# Binding an HTH crp-type domain-containing protein

The surface this binder covers joins several β-strands to a neighboring helical patch rich in aromatic and aliphatic side chains. It belongs to an HTH crp-type domain-containing protein from *Vibrio rotiferianus*.

Target sequence: MASGIICSSFNVEGTNSMNATIFGPTSWLGASQLKLPININANIDELERTECILFPRDKIESISERNPLTYKWLYYSSSKSNICWIKSQHASLFDKYTRVAFCLSEISTQLPTIVGCNKTIKLSQKSLSNITGISRPRLNEVLKMLEEKGLISLNRESVTILNEPRLKQELHDVEPILAIE

Starting minibinder, 66 residues: MKIEEKVERIIKLFKMNGFEISKEFAELIYKEIIEDLEEVTVEEAIEEGSLFVLMGKSDKELIEEQ

Structure prediction before any mutation:
């Protein structure tokens, strides 16, 4: 079940930078837009159709006038989102192989673990190209390398994780940079 | 069913995201937002420019009633 998992990305192909962040179920988004008129134009890829609970601006403003705990809530929500973006900026420093492994690992972490079942990431290579900032041909090369190592299986419109612990081990050399959690 | 149960479900929803709230704050959230719950698509939520929470199917069971 992949409902509630989205990849928010900017369409900046060829920049060799990871311009995307993965959010999972129960993630709160949009807190920065409540207080600052910032329009963040991002492309959204949903692993599965996702519905949201909306917290309307006027209702939150009404609550805030009666209970200042609202500001702690908004701060917390914004801080969690900021950490996700910081991780993606760090991933832009990785080589292409490690960056793709990181991307797949982050999405896999949001998927439920079902004993005896491999996790399947239902994203096209075009979506993964947008997420990682890696051109489609270079992305395909990296995905085939991961497949040759037995870490993943490639399908049309999806990637199946064959060995999640081994995939995460590909991140060992960059682990100190990712240790924000 | 009962308001007290719905309030506890709201507390659990926030706690699953790591934020503990008082019963009084949860009651306020219930009355101002959840009582008139509006489920929207991700695209609609972004266009609104409001705060929103991504729901997995199991998470929806915590706050929905049959």
């Amino acid at each position: 079940m992949a409902s509630g998992i989205i990849c928010s990305s900017f369409n900046v192909e060829g920049t060799n930078s990871m311009n995307a962040t993965i959010f999972g179920p129960t993630s709160w988004l949009g807190a920065s837009q409540l207080k600052l008129p910032i329009n963040i134009n991002a492309n959204i890829d949903e692993l599965e159709r996702t519905e949201c609970i909306l917290f309307p601006r006027d209702k939150i403003e009404s609550i805030s006038e009666r209970n200042p705990l609202t500001y702690k809530w908004l701060y917390y929500s914004s801080s969690k989102s900021n950490i996700c973006w910081i991780k993606s900026q760090h991933a832009s420093l990785f080589d292409k192989y490690t960056r793709v492994a990181f991307c797949l690992s982050e999405i896999s972490t949001q998927l439920p673990t079902i004993v005896g079942c491999n996790k399947t990431i239902k994203l096209s290579q075009k979506s993964l190209s947008n997420i990682t900032g890696i051109s489609r041909p270079r992305l395909n090369e990296v995905l085939k390398m991961l497949e040759e190592k037995g870490l993943i299986s490639l399908n049309r419109e999806s990637v199946t994780i064959l060995n999640e612990p081994r995939l995460k081990q590909e991140l060992h050399d960059v682990e100190p940079i990712l240790a924000i959690e | 069913m009962k308001i007290e149960e719905k309030v506890e479900r709201i507390i659990k929803l926030f706690k699953m995201n790591g934020f503990e709230i008082s019963k009084e704050f949860a009651e306020l959230i219930y009355k101002e937002i959840i009582e008139d719950l509006e489920e929207v698509t991700v695209e609609e939520a972004i266009e609104e420019g409001s705060l929103f929470v991504l729901m997995g199917k199991s998470d929806k069971e915590l706050i929905e009633e049959q």

The binder's single strand, residues 50 to 54, makes backbone hydrogen bonds with target strands on both sides, while its first two helices cover the region around target Trp28 and Trp73. All structures here are computed, and each effect comes from comparing predicted interfaces, with nothing measured.

## The binder's strand and its flanks

The first design has serine in place of Glu39, tyrosine in place of Phe52 and threonine in place of Val53. Glu39 lies near the like-charged target Glu51, Phe52 touches target Leu29, Cys52 and Leu54, and Val53 meets target Thr26, Trp28 and Phe55. With these mutations, the binder is predicted to grip the target worse. Ser39 hydrogen-bonds to target Glu51 and Tyr52 keeps the old contacts, while Thr53 bonds to the target's Ser27 backbone but leaves its Thr26 and Phe55. A hydroxyl in this greasy spot may be costly, though the mutations cannot be separated.

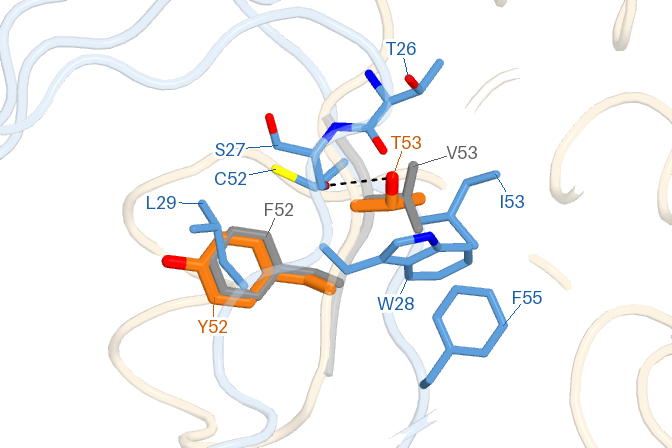
Tyrosine in place of Phe52 and threonine in place of Val53, with old side chains gray, new ones orange and target residues, including Trp28, Leu29 and Phe55, blue. The close-ups each come from a single predicted structure, whose polar contacts are dashed; a bond that most other predictions lack is treated as absent in the text.

Next come valine in place of Phe14, which rests on target Trp28 and Trp73, and histidine in place of binder Leu54, which sits among target Gly4, Ile6, Phe23 and Leu29. For this binder, the computed association is strongly disfavored relative to the running best. No reliable bound arrangement emerges, so lost hydrophobic packing is only a plausible explanation.

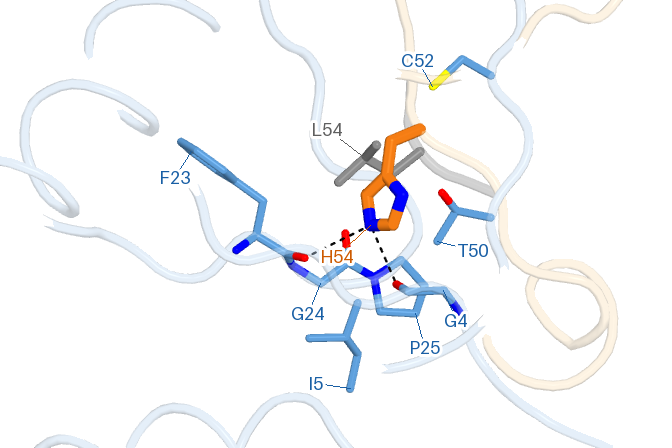
Histidine in place of binder Leu54, with target Gly4, Phe23 and Thr50.

Another design puts phenylalanine in place of Ala45, arginine in place of Phe52 and methionine in place of Ile63. Ala45 grazes target Cys52 and Leu54, which Phe52 also covers, and binder Ile63 touches target Ile53. Per the model, binding moves sharply downward. The binder cannot be placed with confidence; burying a charge at 52 or crowding at 45 could be responsible.

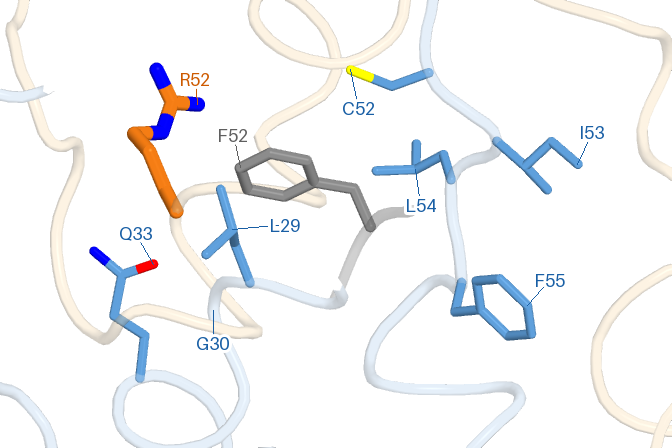
Arginine in place of Phe52, laid onto the earlier design's pose beside target Leu29, Cys52 and Leu54.

Leucine in place of Phe52 is now paired with lysine in place of Val42, a third-helix residue touching target Ile6, Glu46, Thr50 and Cys52. Adding these mutations is expected to make binding much weaker. The complex is too uncertain for contacts to explain why, although lysine may fit poorly where valine packs.

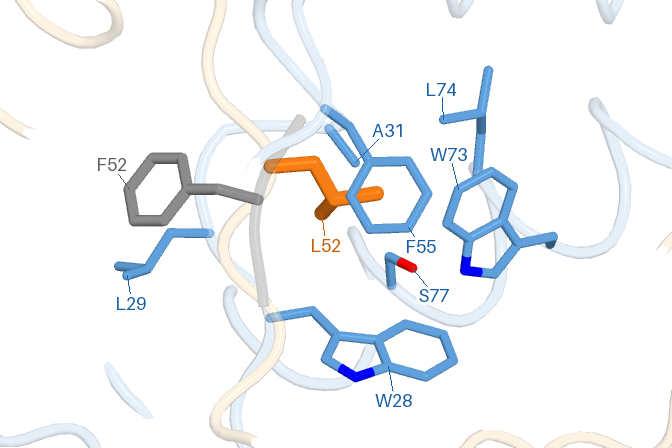
Leucine in place of Phe52, with target Trp28, Leu29, Phe55 and Trp73.

Consider lysine in place of Gly49, a loop residue whose backbone bonds to target Arg57. With this mutation, the modelled binder grips the target about the same, and the starting design remains the running best. Lys49 bonds to target Asn39 instead, perhaps an even trade.

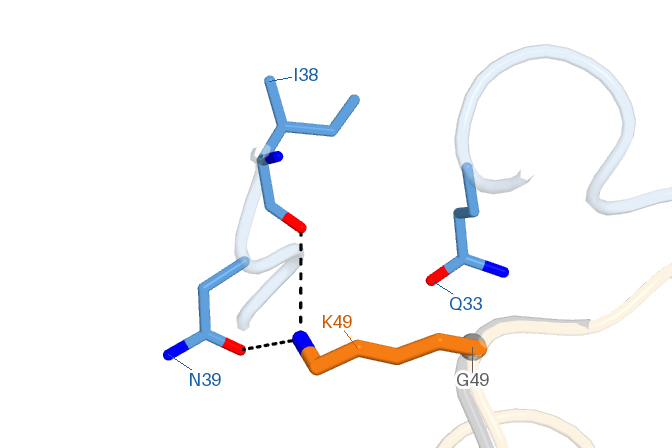
Lysine in place of Gly49, with target Gln33, Ile38 and Asn39.

Isoleucine in place of Phe52 changes only the side chain lying on target Leu29, Cys52 and Leu54. For this binder, the predicted association is disfavored. Ile52 keeps the backbone bond to target Leu29 but no longer reaches target Leu54, suggesting that an aromatic ring spans this patch better than a short, branched chain.

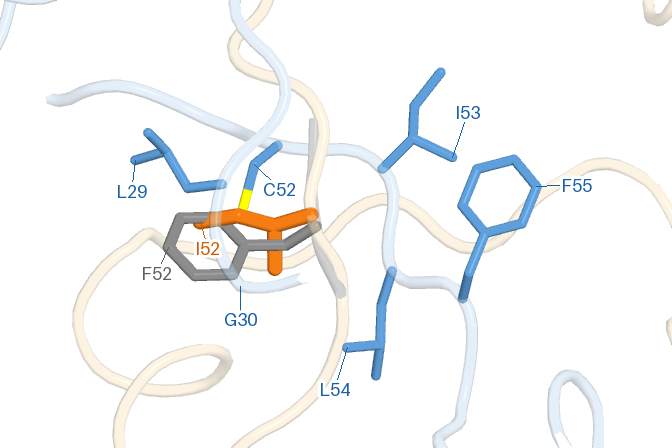
Isoleucine in place of Phe52, with target Leu29, Cys52 and Leu54.

Just past the strand, alanine goes in place of Met55, which lies along target Glu51, Cys52 and Ile53. Per the model, binding moves downward. Ala55 retains the backbone bond to target Glu51 but packs only against target Ile53, so methionine's reach probably helps.

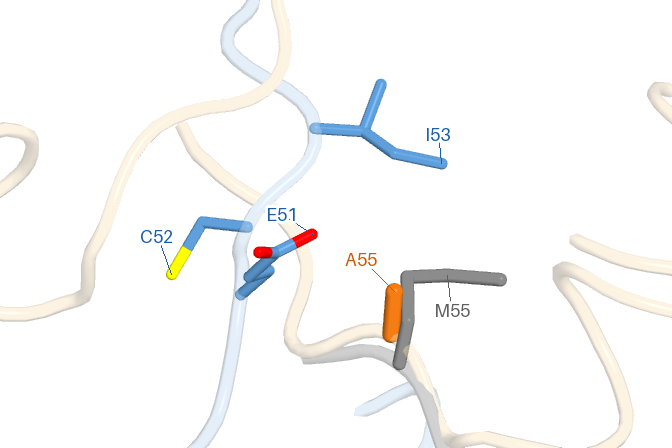
Alanine in place of Met55, with target Glu51, Cys52 and Ile53.

The next design has proline in place of Glu39, glycine in place of Ser50 and glutamine in place of Asp59. Glu39 neighbors target Glu51, Ser50 touches target Pro56 and bonds to the target's Arg57 backbone, and Asp59 meets target Thr26. Adding these mutations should, by prediction, make binding tighter, and all three are carried forward. Pro39 rests against target Glu51, while Gly50 and Gln59 only brush the surface. Relief of charge repulsion is a reasonable guess, but no mutation can be credited alone.

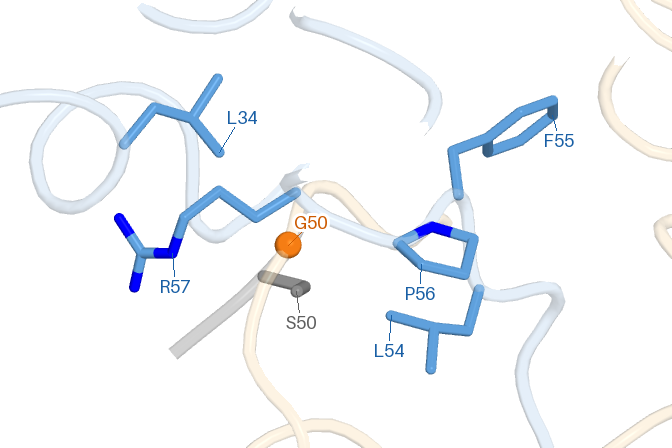
Glycine in place of Ser50, with target Phe55, Pro56 and Arg57.

## The target's aromatic patch and adjoining strands

Now take valine in place of Phe14, leucine in place of Ile29 and tyrosine in place of Phe52. Phe14 here touches target Trp28, Phe55 and Trp73, Ile29 skims target Phe55 and Ile63, and Phe52 covers its usual patch. With these mutations, the binder is predicted to grip about the same, and none is kept. Val14 loses target Phe55, Leu29 picks up target Phe55 and Trp73, and Tyr52 adds target Gly30. Gains may offset losses, and both Val14 and Tyr52 appear tolerable in this company.

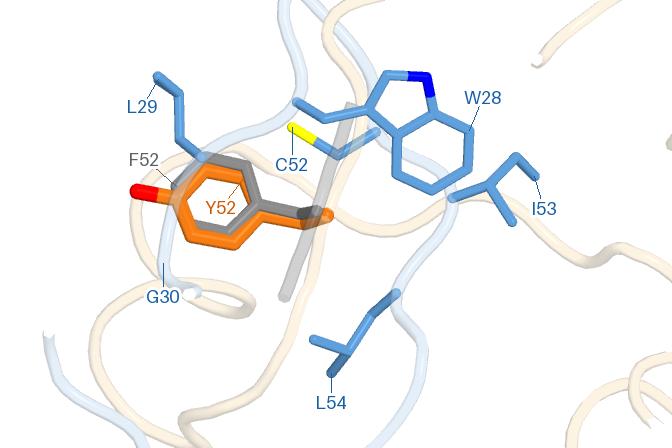
Tyrosine in place of Phe52, with target Leu29, Gly30, Cys52 and Leu54.

Leucine in place of Phe19 alters a loop residue lying against target Lys72, Trp73 and Tyr76. For the binder carrying it, the computed association is favored over the running best, and the mutation stays. Leu19 touches target Trp28 and Tyr76. The smaller hydrophobic side chain may settle more easily among these rings, though the contacts alone do not explain the gain.

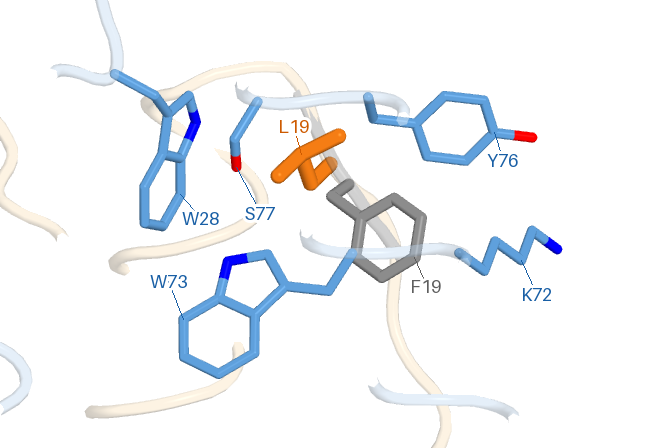
Leucine in place of Phe19, with target Trp28, Trp73 and Tyr76.

Arginine in place of Asn17 comes with valine in place of Ala45. Asn17 packs against target Trp28 and makes a backbone hydrogen bond with it; Ala45 touches target Leu54. Per the model, binding moves downward. Arg17 adds a bond to the target's Pro25 backbone and Val45 reaches target Cys52, but binder Ile33 loses target Ile60 and Ile63. The extra bulk may disturb how the second helix sits.

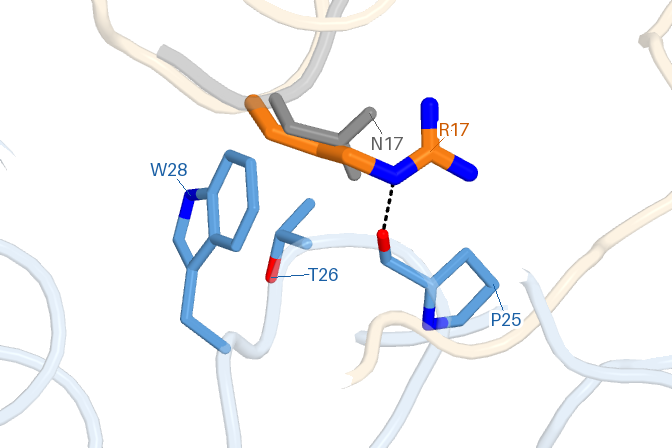
Arginine in place of Asn17, with target Pro25, Thr26 and Trp28.

Another pairing is arginine in place of Leu13, which touches target Ile53, and histidine in place of binder Leu54, whose target neighbors include Ile6, Phe23 and Leu29. Adding these is expected to make binding much weaker. No dependable pose results. Both designs containing His54 fare this way, suggesting that its pocket prefers a nonpolar occupant, although neither isolates the mutation.

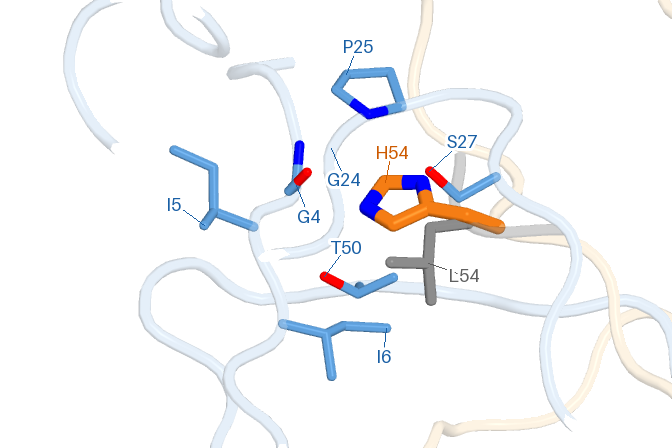
Histidine in place of binder Leu54, with target Gly4, Ile6 and Thr50.

## The binder's second helix and its partners across the interface

Leucine in place of Phe25 removes a ring that touches target Leu69, Thr70 and Trp73. With this mutation, the modelled binder grips the target worse. Leu25 gives up those contacts and meets target Asn67, so phenylalanine probably fills this helical site better.

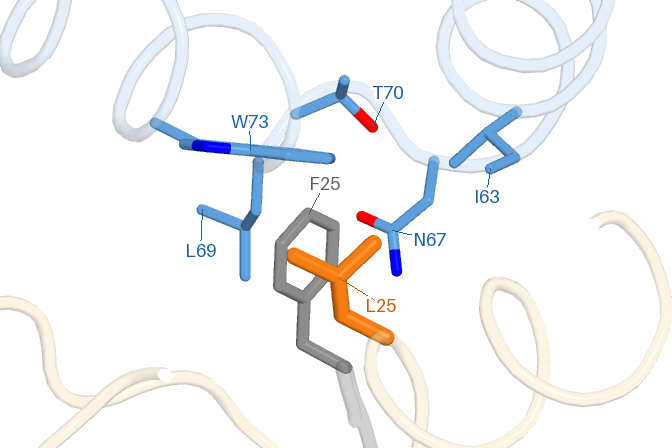
Leucine in place of Phe25, with target Asn67, Leu69, Thr70 and Trp73.

Alanine in place of Asn17 is combined with arginine in place of Glu32. Asn17 sits on target Trp28, while Glu32 touches target Ile63 and forms a salt bridge with target Arg66. For this binder, the predicted association is favored, and it becomes the running best. Ala17 packs against target Thr26 and Trp28, and Arg32 keeps target Ile63 without the salt bridge. Binder Leu54 regains backbone bonds to target Thr26 and Ser27, so better seating of the strand may be the benefit, from either mutation or both.

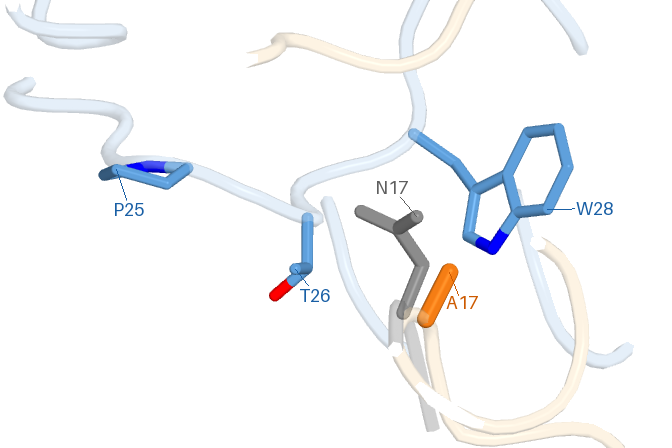
Alanine in place of Asn17, with target Pro25, Thr26 and Trp28.

A further design has glutamine in place of Ala17, glutamate in place of Arg32 and phenylalanine in place of Met55. Ala17 and Arg32 have the contacts just described, and Met55 lies on target Cys52 and Ile53. Per the model, binding moves downward. Gln17 bonds to the target's Thr26 backbone and the salt bridge returns, but binder Phe55 misses target Cys52, and Ala45 loses target Leu54. Lost packing may outweigh the polar gains.

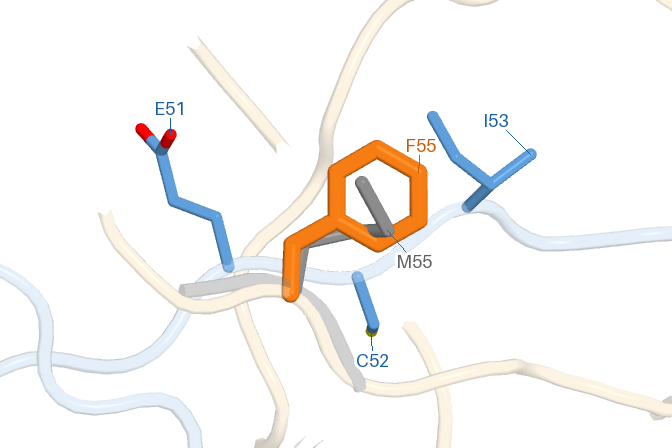
Phenylalanine in place of Met55, with target Glu51, Cys52 and Ile53.

## The whole interface

The best design overall carries Ala17, Leu19, Arg32, Pro39, Gly50 and Gln59. It is predicted to bind far better than the start, with a confidently modelled interface.

Final sequence: MKIEEKVERIIKLFKMAGLEISKEFAELIYKRIIEDLEPVTVEEAIEEGGLFVLMGKSQKELIEEQ

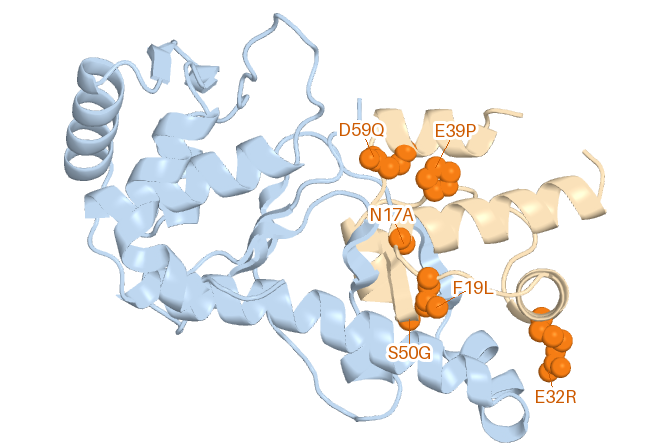
The final complex, with the target pale blue, the binder pale orange and side chains that differ from the start as orange spheres.

The predictions favor a binder strand that pairs its backbone with the target's strands and presents hydrophobic side chains: leucine at 51, an aromatic ring at 52, valine at 53 and leucine at 54, followed by methionine at 55. Over the target's helical and aromatic patch, they favor phenylalanine at binder position 25 and leucine at 19, supported by nonpolar residues at 13, 14, 29 and 33. A small residue at 17 and an uncharged one at 39 also look favorable, though that evidence comes from combined mutations.

They disfavor shrinking binder Phe25, Phe52 or Met55 and, less certainly, putting charged or polar groups at the packed positions 13, 42, 53 and 54, or a charge at 52. An added hydrogen bond or salt bridge does not by itself ensure better predicted binding.